# Editing an antibody against a DUF4279 protein

The target is a DUF4279 domain-containing protein from Burkholderiales.

Target sequence (residues unprefixed): MSESGSDRDFVSSVGLIITGAQLRPDEVTATLGMEPDECWRRGDSKRVGAELHEWGGWKKRLQRRDDRDPFSLELRLWADLLKGKVTELRCLRDAGCNLTLDCFISISGAALVEINPELQRDLSTLGIDLSFAIWASTDAG

Starting antibody Fv (heavy chain H:, light chain L:, each numbered sequentially): VH: QVQLVQSGAEVKKPGASVKVSCKAFGYTFTSRNIHWVRQAPGQGLEWVGWINPKSGETNYAQKFQGRVTMTRDTSISTAYMELSRLRSDDTAVYYCARRTKYPKAFDIWGQGTMVTVSS VL: DIQMTQSPSSVSASVGDRVTIACRASESIIYVLNWYQQRPGKAPQLLIYAADFLEWGVPSRFSGSGSGTDFTLTINSLQPEDFATYYCQQPYSSTYTFGGGTKLEIK

Backbone model:
Amino acid sequence: MSESGSDRDFVSSVGLIITGAQLRPDEVTATLGMEPDECWRRGDSKRVGAELHEWGGWKKRLQRRDDRDPFSLELRLWADLLKGKVTELRCLRDAGCNLTLDCFISISGAALVEINPELQRDLSTLGIDLSFAIWASTDAG
Amino acid sequence: QVQLVQSGAEVKKPGASVKVSCKAFGYTFTSRNIHWVRQAPGQGLEWVGWINPKSGETNYAQKFQGRVTMTRDTSISTAYMELSRLRSDDTAVYYCARRTKYPKAFDIWGQGTMVTVSS
Amino acid sequence: DIQMTQSPSSVSASVGDRVTIACRASESIIYVLNWYQQRPGKAPQLLIYAADFLEWGVPSRFSGSGSGTDFTLTINSLQPEDFATYYCQQPYSSTYTFGGGTKLEIK
């Protein structure tokens, strides 16, 4: 089997991102029963520079230490965390929020990502977009 | 135990050159790129460049292009950084660091080498 | 080159506090951002890679977040050993750049 430690060929993580012009972070936190990693309201100052946030935001990613877990496991965890919140998520969408599971994938070669039909059905029931950010880097540098 | 061990402190006059060494222990030296990062007293970290110890390929920050040369000797698992035409503002601690495979990061750092450039 | 801007340049806090440090890239680096801790007189140490992955051996009170251009490092329940300077770094482009650093002082 492969050596343990910091040798990594495929890294992935999945976060829940909610944005909206009228988003109130405290209400999202209360609605979902989850503390965000980062949140702001429209018009809040960004932490760097003089720019203001054009949209409210609420973000959470699952903290990970083992980067060899399958990508589909993290999606399954999110589906399970949110399964009792379908009505709440709909209320957020009806209030004008955009809801996304943002999937980051870093890879040095080829990878296969599979999402089985049961997981697809569960994610569809939640009514949340899937978005992929794929970083395919070279050995250079 | 994986580690990078650097050569000792250097005091140089303006116009001279310095060559800092970085010896790798506990892993296959040619399997990971080596980066050099410097830090002037009381200042932040500044990336200097990297070398691929297998191929010898290098890339340098533009600020150092023409003054820095990075080399290695695979037979003794050692990387080198030579900085020429030294000036007083080259006074800094110079670190070597090992790059992870993916995602890219610097997971092992040498202890640093103080280079002082003074008249 | 991609410029990395950190804020604040320094912060004072008490043991047990929650501290958040910000980093902004001059262009999107998606999630390709690292955080390092440098204790006085020591070499930097990797804390976080790919925005939110903890390096092996790093205490769970450290966490990272952000994507695109805006990133944060959070220390929950600050400990005396967390007195250090923190640097963000992007390895996204061919030239690796660091933020200017944030010095955390314990009251």
């Amino acid at each position: 089997m492969s050596e343990s430690g910091s040798d990594r060929d495929f890294v992935s993580s999945v976060g829940l991102i909610i944005t909206g012009a009228q988003l109130r972070p405290d209400e999202v936190t209360a609605t979902l029963g989850m503390e965000p990693d980062e949140c702001w309201r429209r018009g809040d100052s960004k932490r760097v520079g003089a720019e203001l946030h054009e949209w409210g935001g609420w973000k959470k990613r699952l903290q990970r230490r083992d980067d060899r877990d399958p990508f589909s496991l993290e999606l399954r965890l999110w589906a399970d965390l949110l399964k009792g919140k379908v009505t709440e998520l709909r209320c957020l969408r009806d209030a004008g929020c955009n809801l996304t599971l943002d999937c980051f994938i870093s890879i040095s070669g080829a990878a296969l990502v599979e999402i089985n039909p049961e997981l697809q059905r569960d994610l569809s029931t939640l009514g949340i977009d899937l978005s992929f950010a794929i970083w395919a880097s070279t050995d250079a540098g | 135990q994986v580690q990078l061990v650097q050569s000792g402190a250097e005091v140089k006059k303006p116009g001279a050159s310095v060559k800092v060494s970085c010896k790798a222990f506990g892993y296959t030296f040619t399997s990971r790129n080596i980066h050099w990062v410097r830090q002037a007293p009381g200042q932040g970290l500044e990336w200097v460049g990297w070398i691929n110890p297998k191929s010898g390929e290098t890339n340098y920050a533009q600020k150092f292009q023409g003054r820095v040369t990075m080399t290695r000797d695979t037979s003794i698992s050692t990387a080198y950084m030579e900085l020429s035409r030294l000036r007083s503002d080259d006074t800094a601690v110079y670190y070597c660091a090992r790059r992870t495979k993916y995602p890219k990061a610097f997971d092992i750092w040498g202890q640093g080498t103080m280079v002082t450039v003074s008249s | 080159d991609i410029q990395m801007t950190q804020s604040p340049s320094s912060v004072s806090a008490s043991v047990g506090d929650r501290v958040t440090i910000a980093c902004r890239a001059s262009e999107s680096i998606i999630y390709v951002l690292n955080w390092y801790q440098q204790r006085p007189g020591k070499a930097p140490q990797l804390l976080i890679y790919a925005a939110d992955f903890l390096e092996w051996g790093v205490p769970s009170r450290f966490s990272g977040s952000g994507s695109g251009t805006d990133f944060t490092l959070t220390i929950n329940s600050l400990q005396p050993e967390d007195f250090a300077t923190y640097y963000c770094q992007q390895p996204y482009s061919s030239t690796y750049t660091f933020g200017g650093g944030t010095k955390l002082e314990i009251k």

All structures and binding outcomes here are computed rather than measured.

## 1. H:R32K/L:Y49V

H:R32 in CDR-H1 forms a salt bridge with D7, and framework residue L:Y49 hydrogen-bonds to D67. Is editing both beneficial, detrimental or neutral?

Prediction: Neutral. The starting antibody remains the working design.

Lysine keeps the charge and the salt bridge. Valine makes no lasting contact, which suggests the bond to D67 is dispensable.

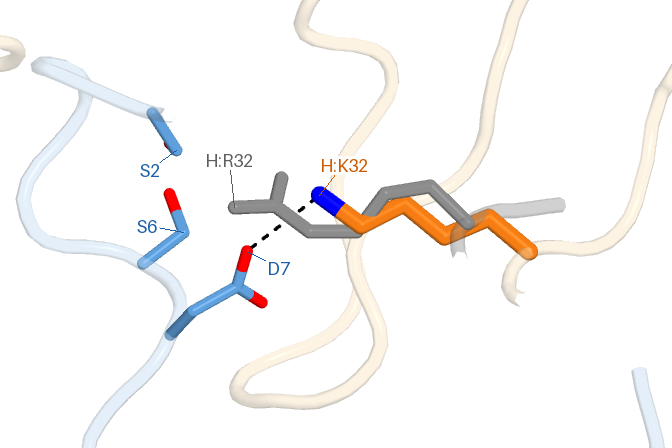
H:R32K near S6 and D7, with the old side chain gray, the new one orange and target residues blue. Only one of the repeated predictions is pictured each time, with dashes for its possible hydrogen bonds; the text goes by what most predictions agree on, which may be fewer bonds.

## 2. H:T100E

H:T100 sits in CDR-H3 without consistently touching the target. Should a glutamate here go into affinity maturation?

Prediction: Optional. Modelled binding seems unaffected, and the edit is left out.

Glutamate finds no partner either. Its neighbors gain some contacts and lose others, apparently to little net effect.

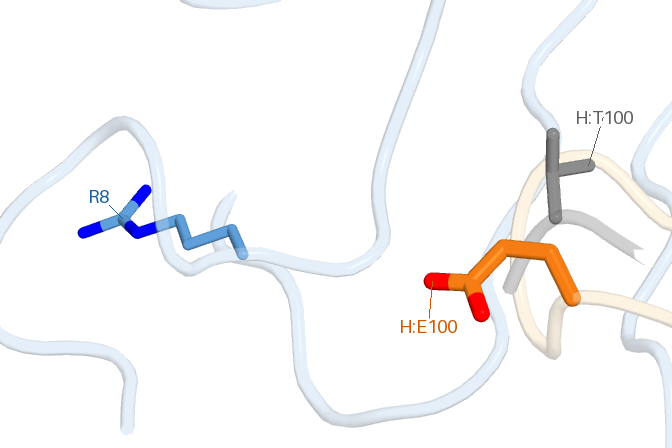
H:T100E beside the target's R8.

## 3. H:W50Q/L:D52Q

H:W50 in CDR-H2 rests against A140 and G141. L:D52 in CDR-L2 forms a salt bridge with R61, and its backbone bonds to Q63. How do two glutamines affect binding?

Prediction: Negatively.

The mutant cannot be placed reliably on the target. Losing the aromatic surface, the negative charge or both could be responsible.

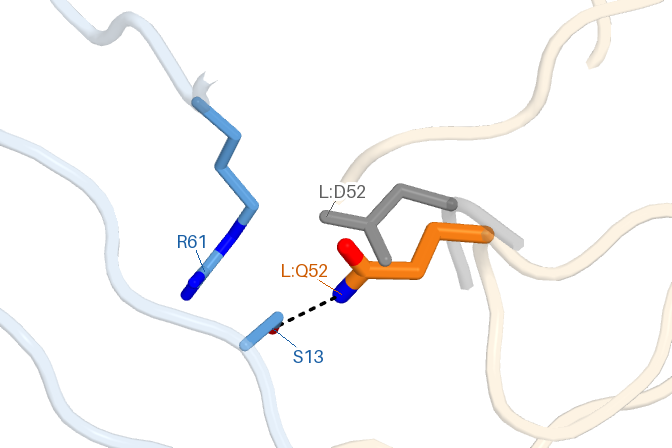
L:D52Q with the target's S13 and R61.

## 4. L:Y31W/L:D52E

L:Y31 in CDR-L1 hydrogen-bonds to R61 and D102 and lies against both and F104, while L:D52 pairs with R61. Is enlarging both side chains a gain, a loss or a wash?

Prediction: A loss.

No convincing complex emerges. Both edits are chemically conservative, so the fit around R61 may depend on exact shape, though their effects cannot be separated.

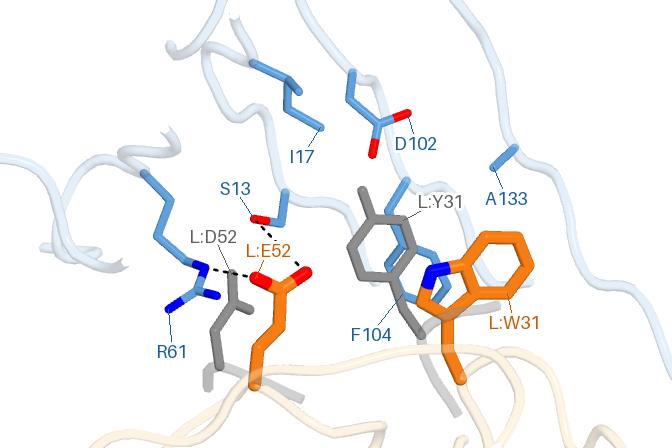
L:Y31W/L:D52E near R61, D102 and F104.

## 5. L:Y49H/L:L54H

L:Y49 bonds to D67, and L:L54 in CDR-L2 shares a backbone hydrogen bond with R64. Are histidines here beneficial, detrimental or neutral?

Prediction: Detrimental.

The binding geometry becomes uncertain, leaving no contacts to explain why. Since L:Y49 tolerates valine, suspicion leans toward L:L54H, but either histidine could be the cause.

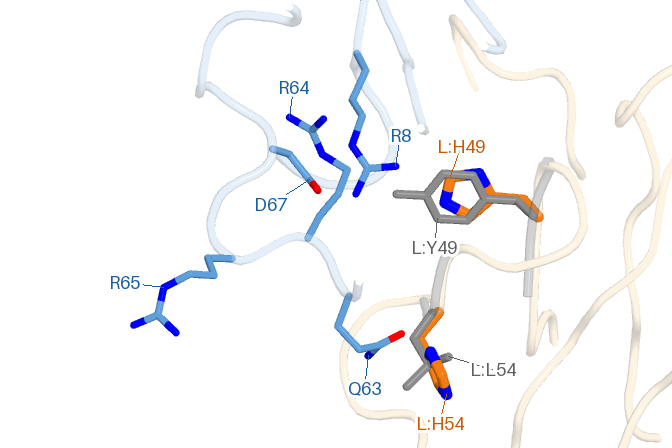
L:Y49H/L:L54H near R64, R65 and D67.

## 6. H:R32L

Leucine removes the charge that H:R32 uses to pair with D7. Is it worth carrying forward?

Prediction: Optional. Binding is expected to stay about the same, and the working design keeps arginine.

Leucine has no stable contact, while H:Y102 picks up D9. The salt bridge seems to add little, as is common when water competes for charged groups.

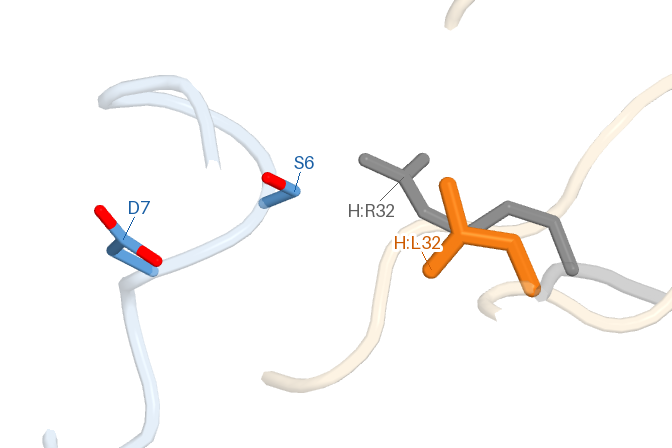
H:R32L with the target's S6 and D7.

## 7. L:Y31R

This edit puts arginine in place of the tyrosine nestled against R61, D102 and F104. How is binding affected?

Prediction: Negatively.

The antibody has no well-defined placement. With only one edit, the cost belongs to this position. Arginine could pair with D102, but it probably sacrifices ring packing and brings positive charge close to R61.

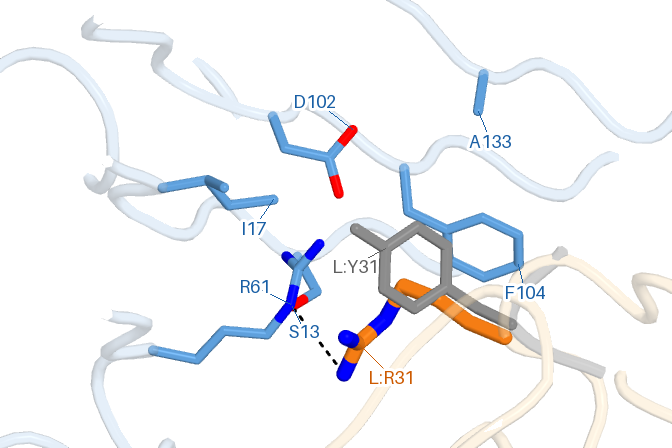
L:Y31R among R61, D102 and F104.

## 8. H:W50P

H:W50 supports the target's last two residues, A140 and G141. Is proline a gain, a loss or a wash?

Prediction: A loss.

The resulting complex is too uncertain to read. Proline offers no broad face for the target's tail and may also distort the antibody's strand.

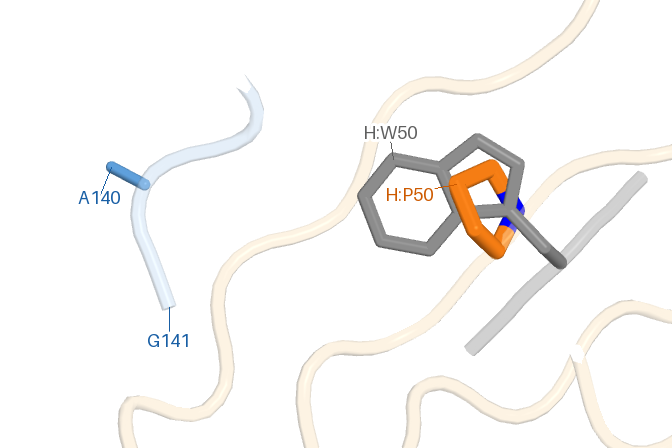
H:W50P beside A140 and G141.

## 9. L:Y31N/L:Y92L

L:Y31 engages R61, D102 and F104, and L:Y92 in CDR-L3 leans on W135. Is replacing both tyrosines beneficial, detrimental or neutral?

Prediction: Detrimental.

No dependable binding mode appears. Asparagine may be too short to reproduce the contacts of L:Y31, although the leucine could also contribute.

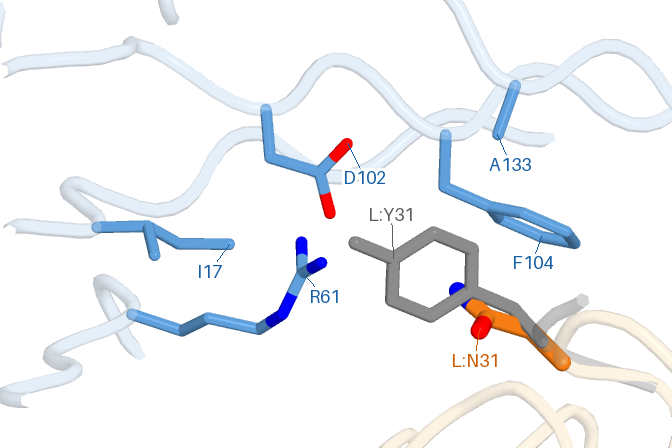
L:Y31N near R61, D102 and F104.

## 10. H:H35T/L:Y31W

H:H35 in CDR-H1 only grazes G141, whereas L:Y31 bonds to R61 and D102. Should this pair go into affinity maturation?

Prediction: No. It is expected to undermine binding severely.

The mutant's position on the target is unresolved. Tryptophan adds bulk and lacks tyrosine's hydroxyl, and H:H35T might disturb packing between the antibody's domains. Neither effect is isolated.

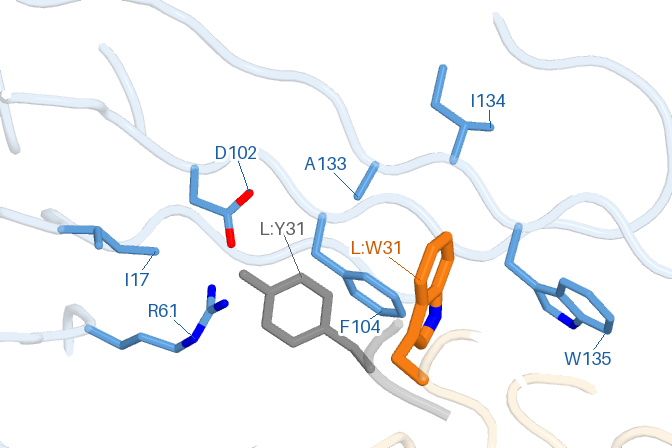
L:Y31W with R61, D102, F104 and W135.

## 11. H:Y102P/L:Y92I

H:Y102 in CDR-H3 touches S108 and S137 through D139, with hydrogen bonds to R8, T138 and D139. L:Y92 contacts W135. How do proline and isoleucine affect binding?

Prediction: Positively. This mutant becomes the working design.

H:P102 keeps only the S108 contact, and L:I92 still meets W135. Salt bridges appear from H:R99 to D139 and from H:K101 to D9. L:I30 trades W135 for A133, and L:Y49 releases D67. Proline may reshape the loop so its charged neighbors reach their partners, but the credit belongs to the pair of edits.

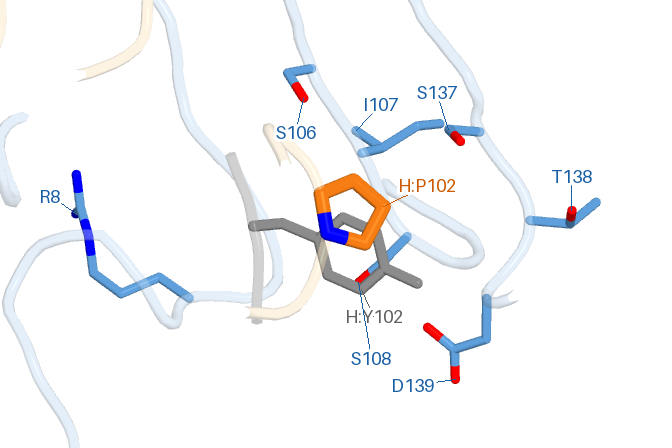
H:Y102P near R8, S108 and S137 through D139.

## 12. H:W50H

In the new working design, H:W50 lies against G141. Is histidine a gain, a loss or a wash?

Prediction: A wash, so tryptophan stays.

Histidine holds the G141 contact, and H:V2 now touches S2. A smaller aromatic ring seems sufficient, something neither glutamine nor proline supplies.

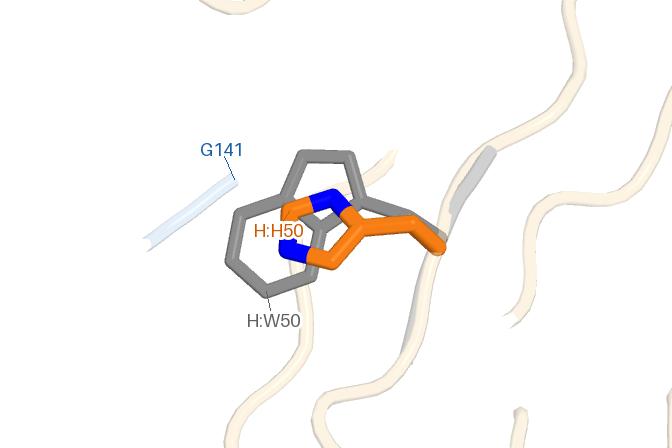
H:W50H beside the target's G141.

## 13. H:A105T/L:Y31D

H:A105 in CDR-H3 has no regular target partner, while L:Y31 still engages R61, D102 and F104. Is this combination beneficial, detrimental or neutral?

Prediction: Detrimental.

H:T105 remains unengaged. L:D31 forms a salt bridge with R61 and touches F104 but loses D102. The new charge pair may not repay the loss of tyrosine's reach, though threonine could carry its own cost.

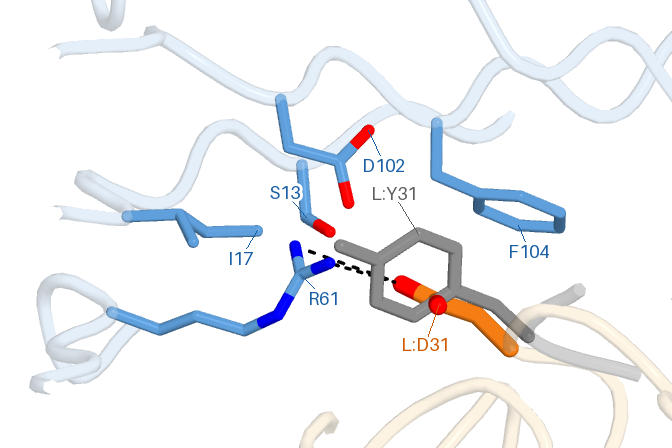
L:Y31D among R61, D102 and F104.

## 14. H:R98W/L:V32I

H:R98 at the base of CDR-H3 makes no persistent target contact. L:V32 in CDR-L1 fits against F104 and W135. Should these edits advance?

Prediction: No. Computed binding is far worse.

No credible arrangement with the target is found. Isoleucine may crowd the aromatic patch, or tryptophan may deform CDR-H3.

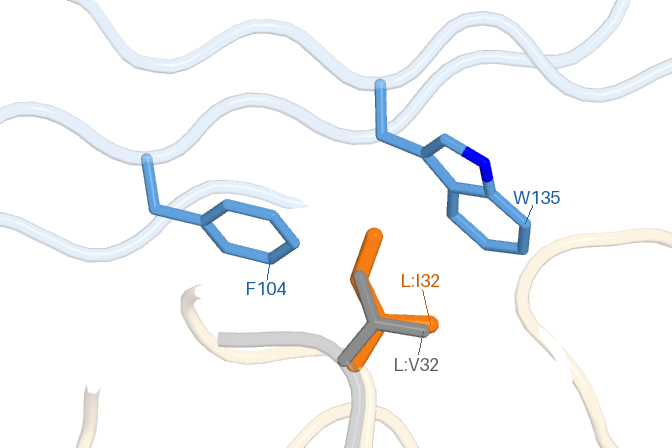
L:V32I beside F104 and W135.

## 15. H:P103V

H:P103 in CDR-H3 touches V11 and S106. How does valine affect binding?

Prediction: Positively. The edit joins the working design.

H:V103 contacts S6 and V11. H:T100 now bonds to the S6 backbone, while H:K101 pairs backbone to backbone with R8 and touches S108. The two salt bridges gained in mutant 11 disappear, as does the contact of L:F53 with R64. Replacing the second of two adjacent prolines probably lets the loop follow the target's N-terminal segment more closely.

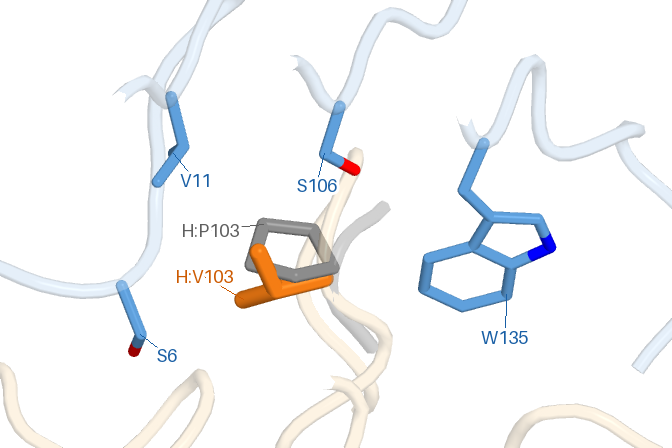
H:P103V near S6, V11 and S106.

## 16. H:P102R

H:P102 now sits among D9, V11 and S106 through S108, its backbone bonded to S137. Is arginine a gain, a loss or a wash?

Prediction: A loss.

Arginine stretches along R8 through V11 and bonds to the R8 backbone, but brings two positive charges together. H:K101 loses its R8 and S108 contacts. Repulsion and loop rearrangement plausibly outweigh the new interactions.

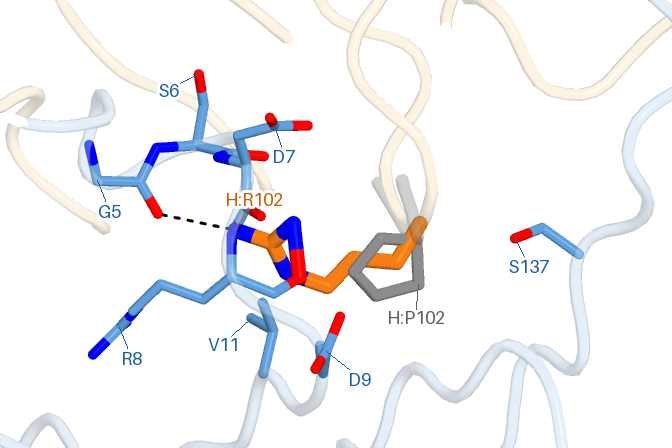
H:P102R with R8, D9, V11 and S137.

## 17. H:N33T/L:W56M

H:N33 in CDR-H1 hydrogen-bonds to the backbone of D139 and G141. L:W56 in CDR-L2 just brushes E3, G5 and R65. Are these edits beneficial, detrimental or neutral?

Prediction: Detrimental.

H:T33 only skims the tail, and L:M56 settles against S4. The missing asparagine bonds are the likelier cause, although neither edit is tested alone.

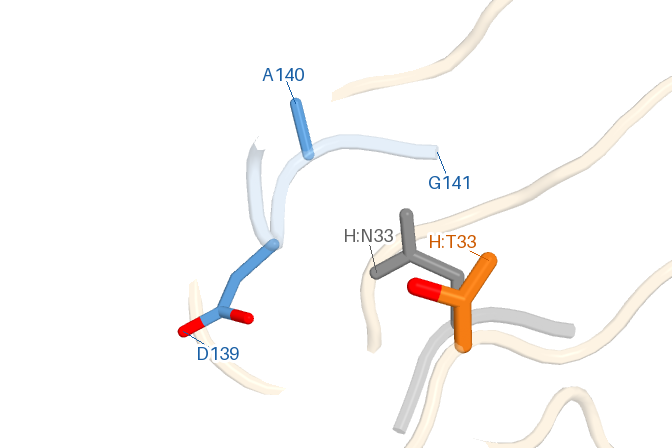
H:N33T beside D139, A140 and G141.

## What this target wants from a binder

The best design carries H:Y102P/H:P103V/L:Y92I. It is predicted to bind far better than the start, with moderate confidence in the modelled interface.

Final sequence: VH: QVQLVQSGAEVKKPGASVKVSCKAFGYTFTSRNIHWVRQAPGQGLEWVGWINPKSGETNYAQKFQGRVTMTRDTSISTAYMELSRLRSDDTAVYYCARRTKPVKAFDIWGQGTMVTVSS VL: DIQMTQSPSSVSASVGDRVTIACRASESIIYVLNWYQQRPGKAPQLLIYAADFLEWGVPSRFSGSGSGTDFTLTINSLQPEDFATYYCQQPISSTYTFGGGTKLEIK

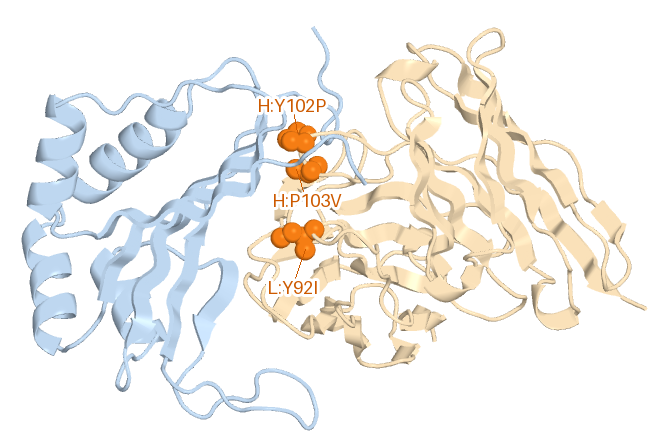
The final complex, with the target pale blue, the antibody pale orange and the changed side chains as orange spheres.

The predictions favor a CDR-H3 that fits between the target's two terminal segments and hydrogen-bonds to their backbones. Compact, nonpolar H:P102 and H:V103 suit its center, flanked by lysines, with H:K101 pairing with D139 in the final model. The tail ending in G141 appears to prefer the amide of H:N33 and an aromatic ring at H:50.

On the light chain, they favor tyrosine at L:31, whose ring and hydroxyl together serve R61, D102 and F104. Every mutant replacing it fares worse. Paired edits give more tentative support for aspartate at L:52 opposite R61, valine at L:32 against F104 and W135, and isoleucine at L:92 against W135.

H:32 looks tolerant, as does H:100 in the starting antibody. The predictions discourage proline at H:50 and arginine at L:31 or H:102, where the target already presents a positive charge.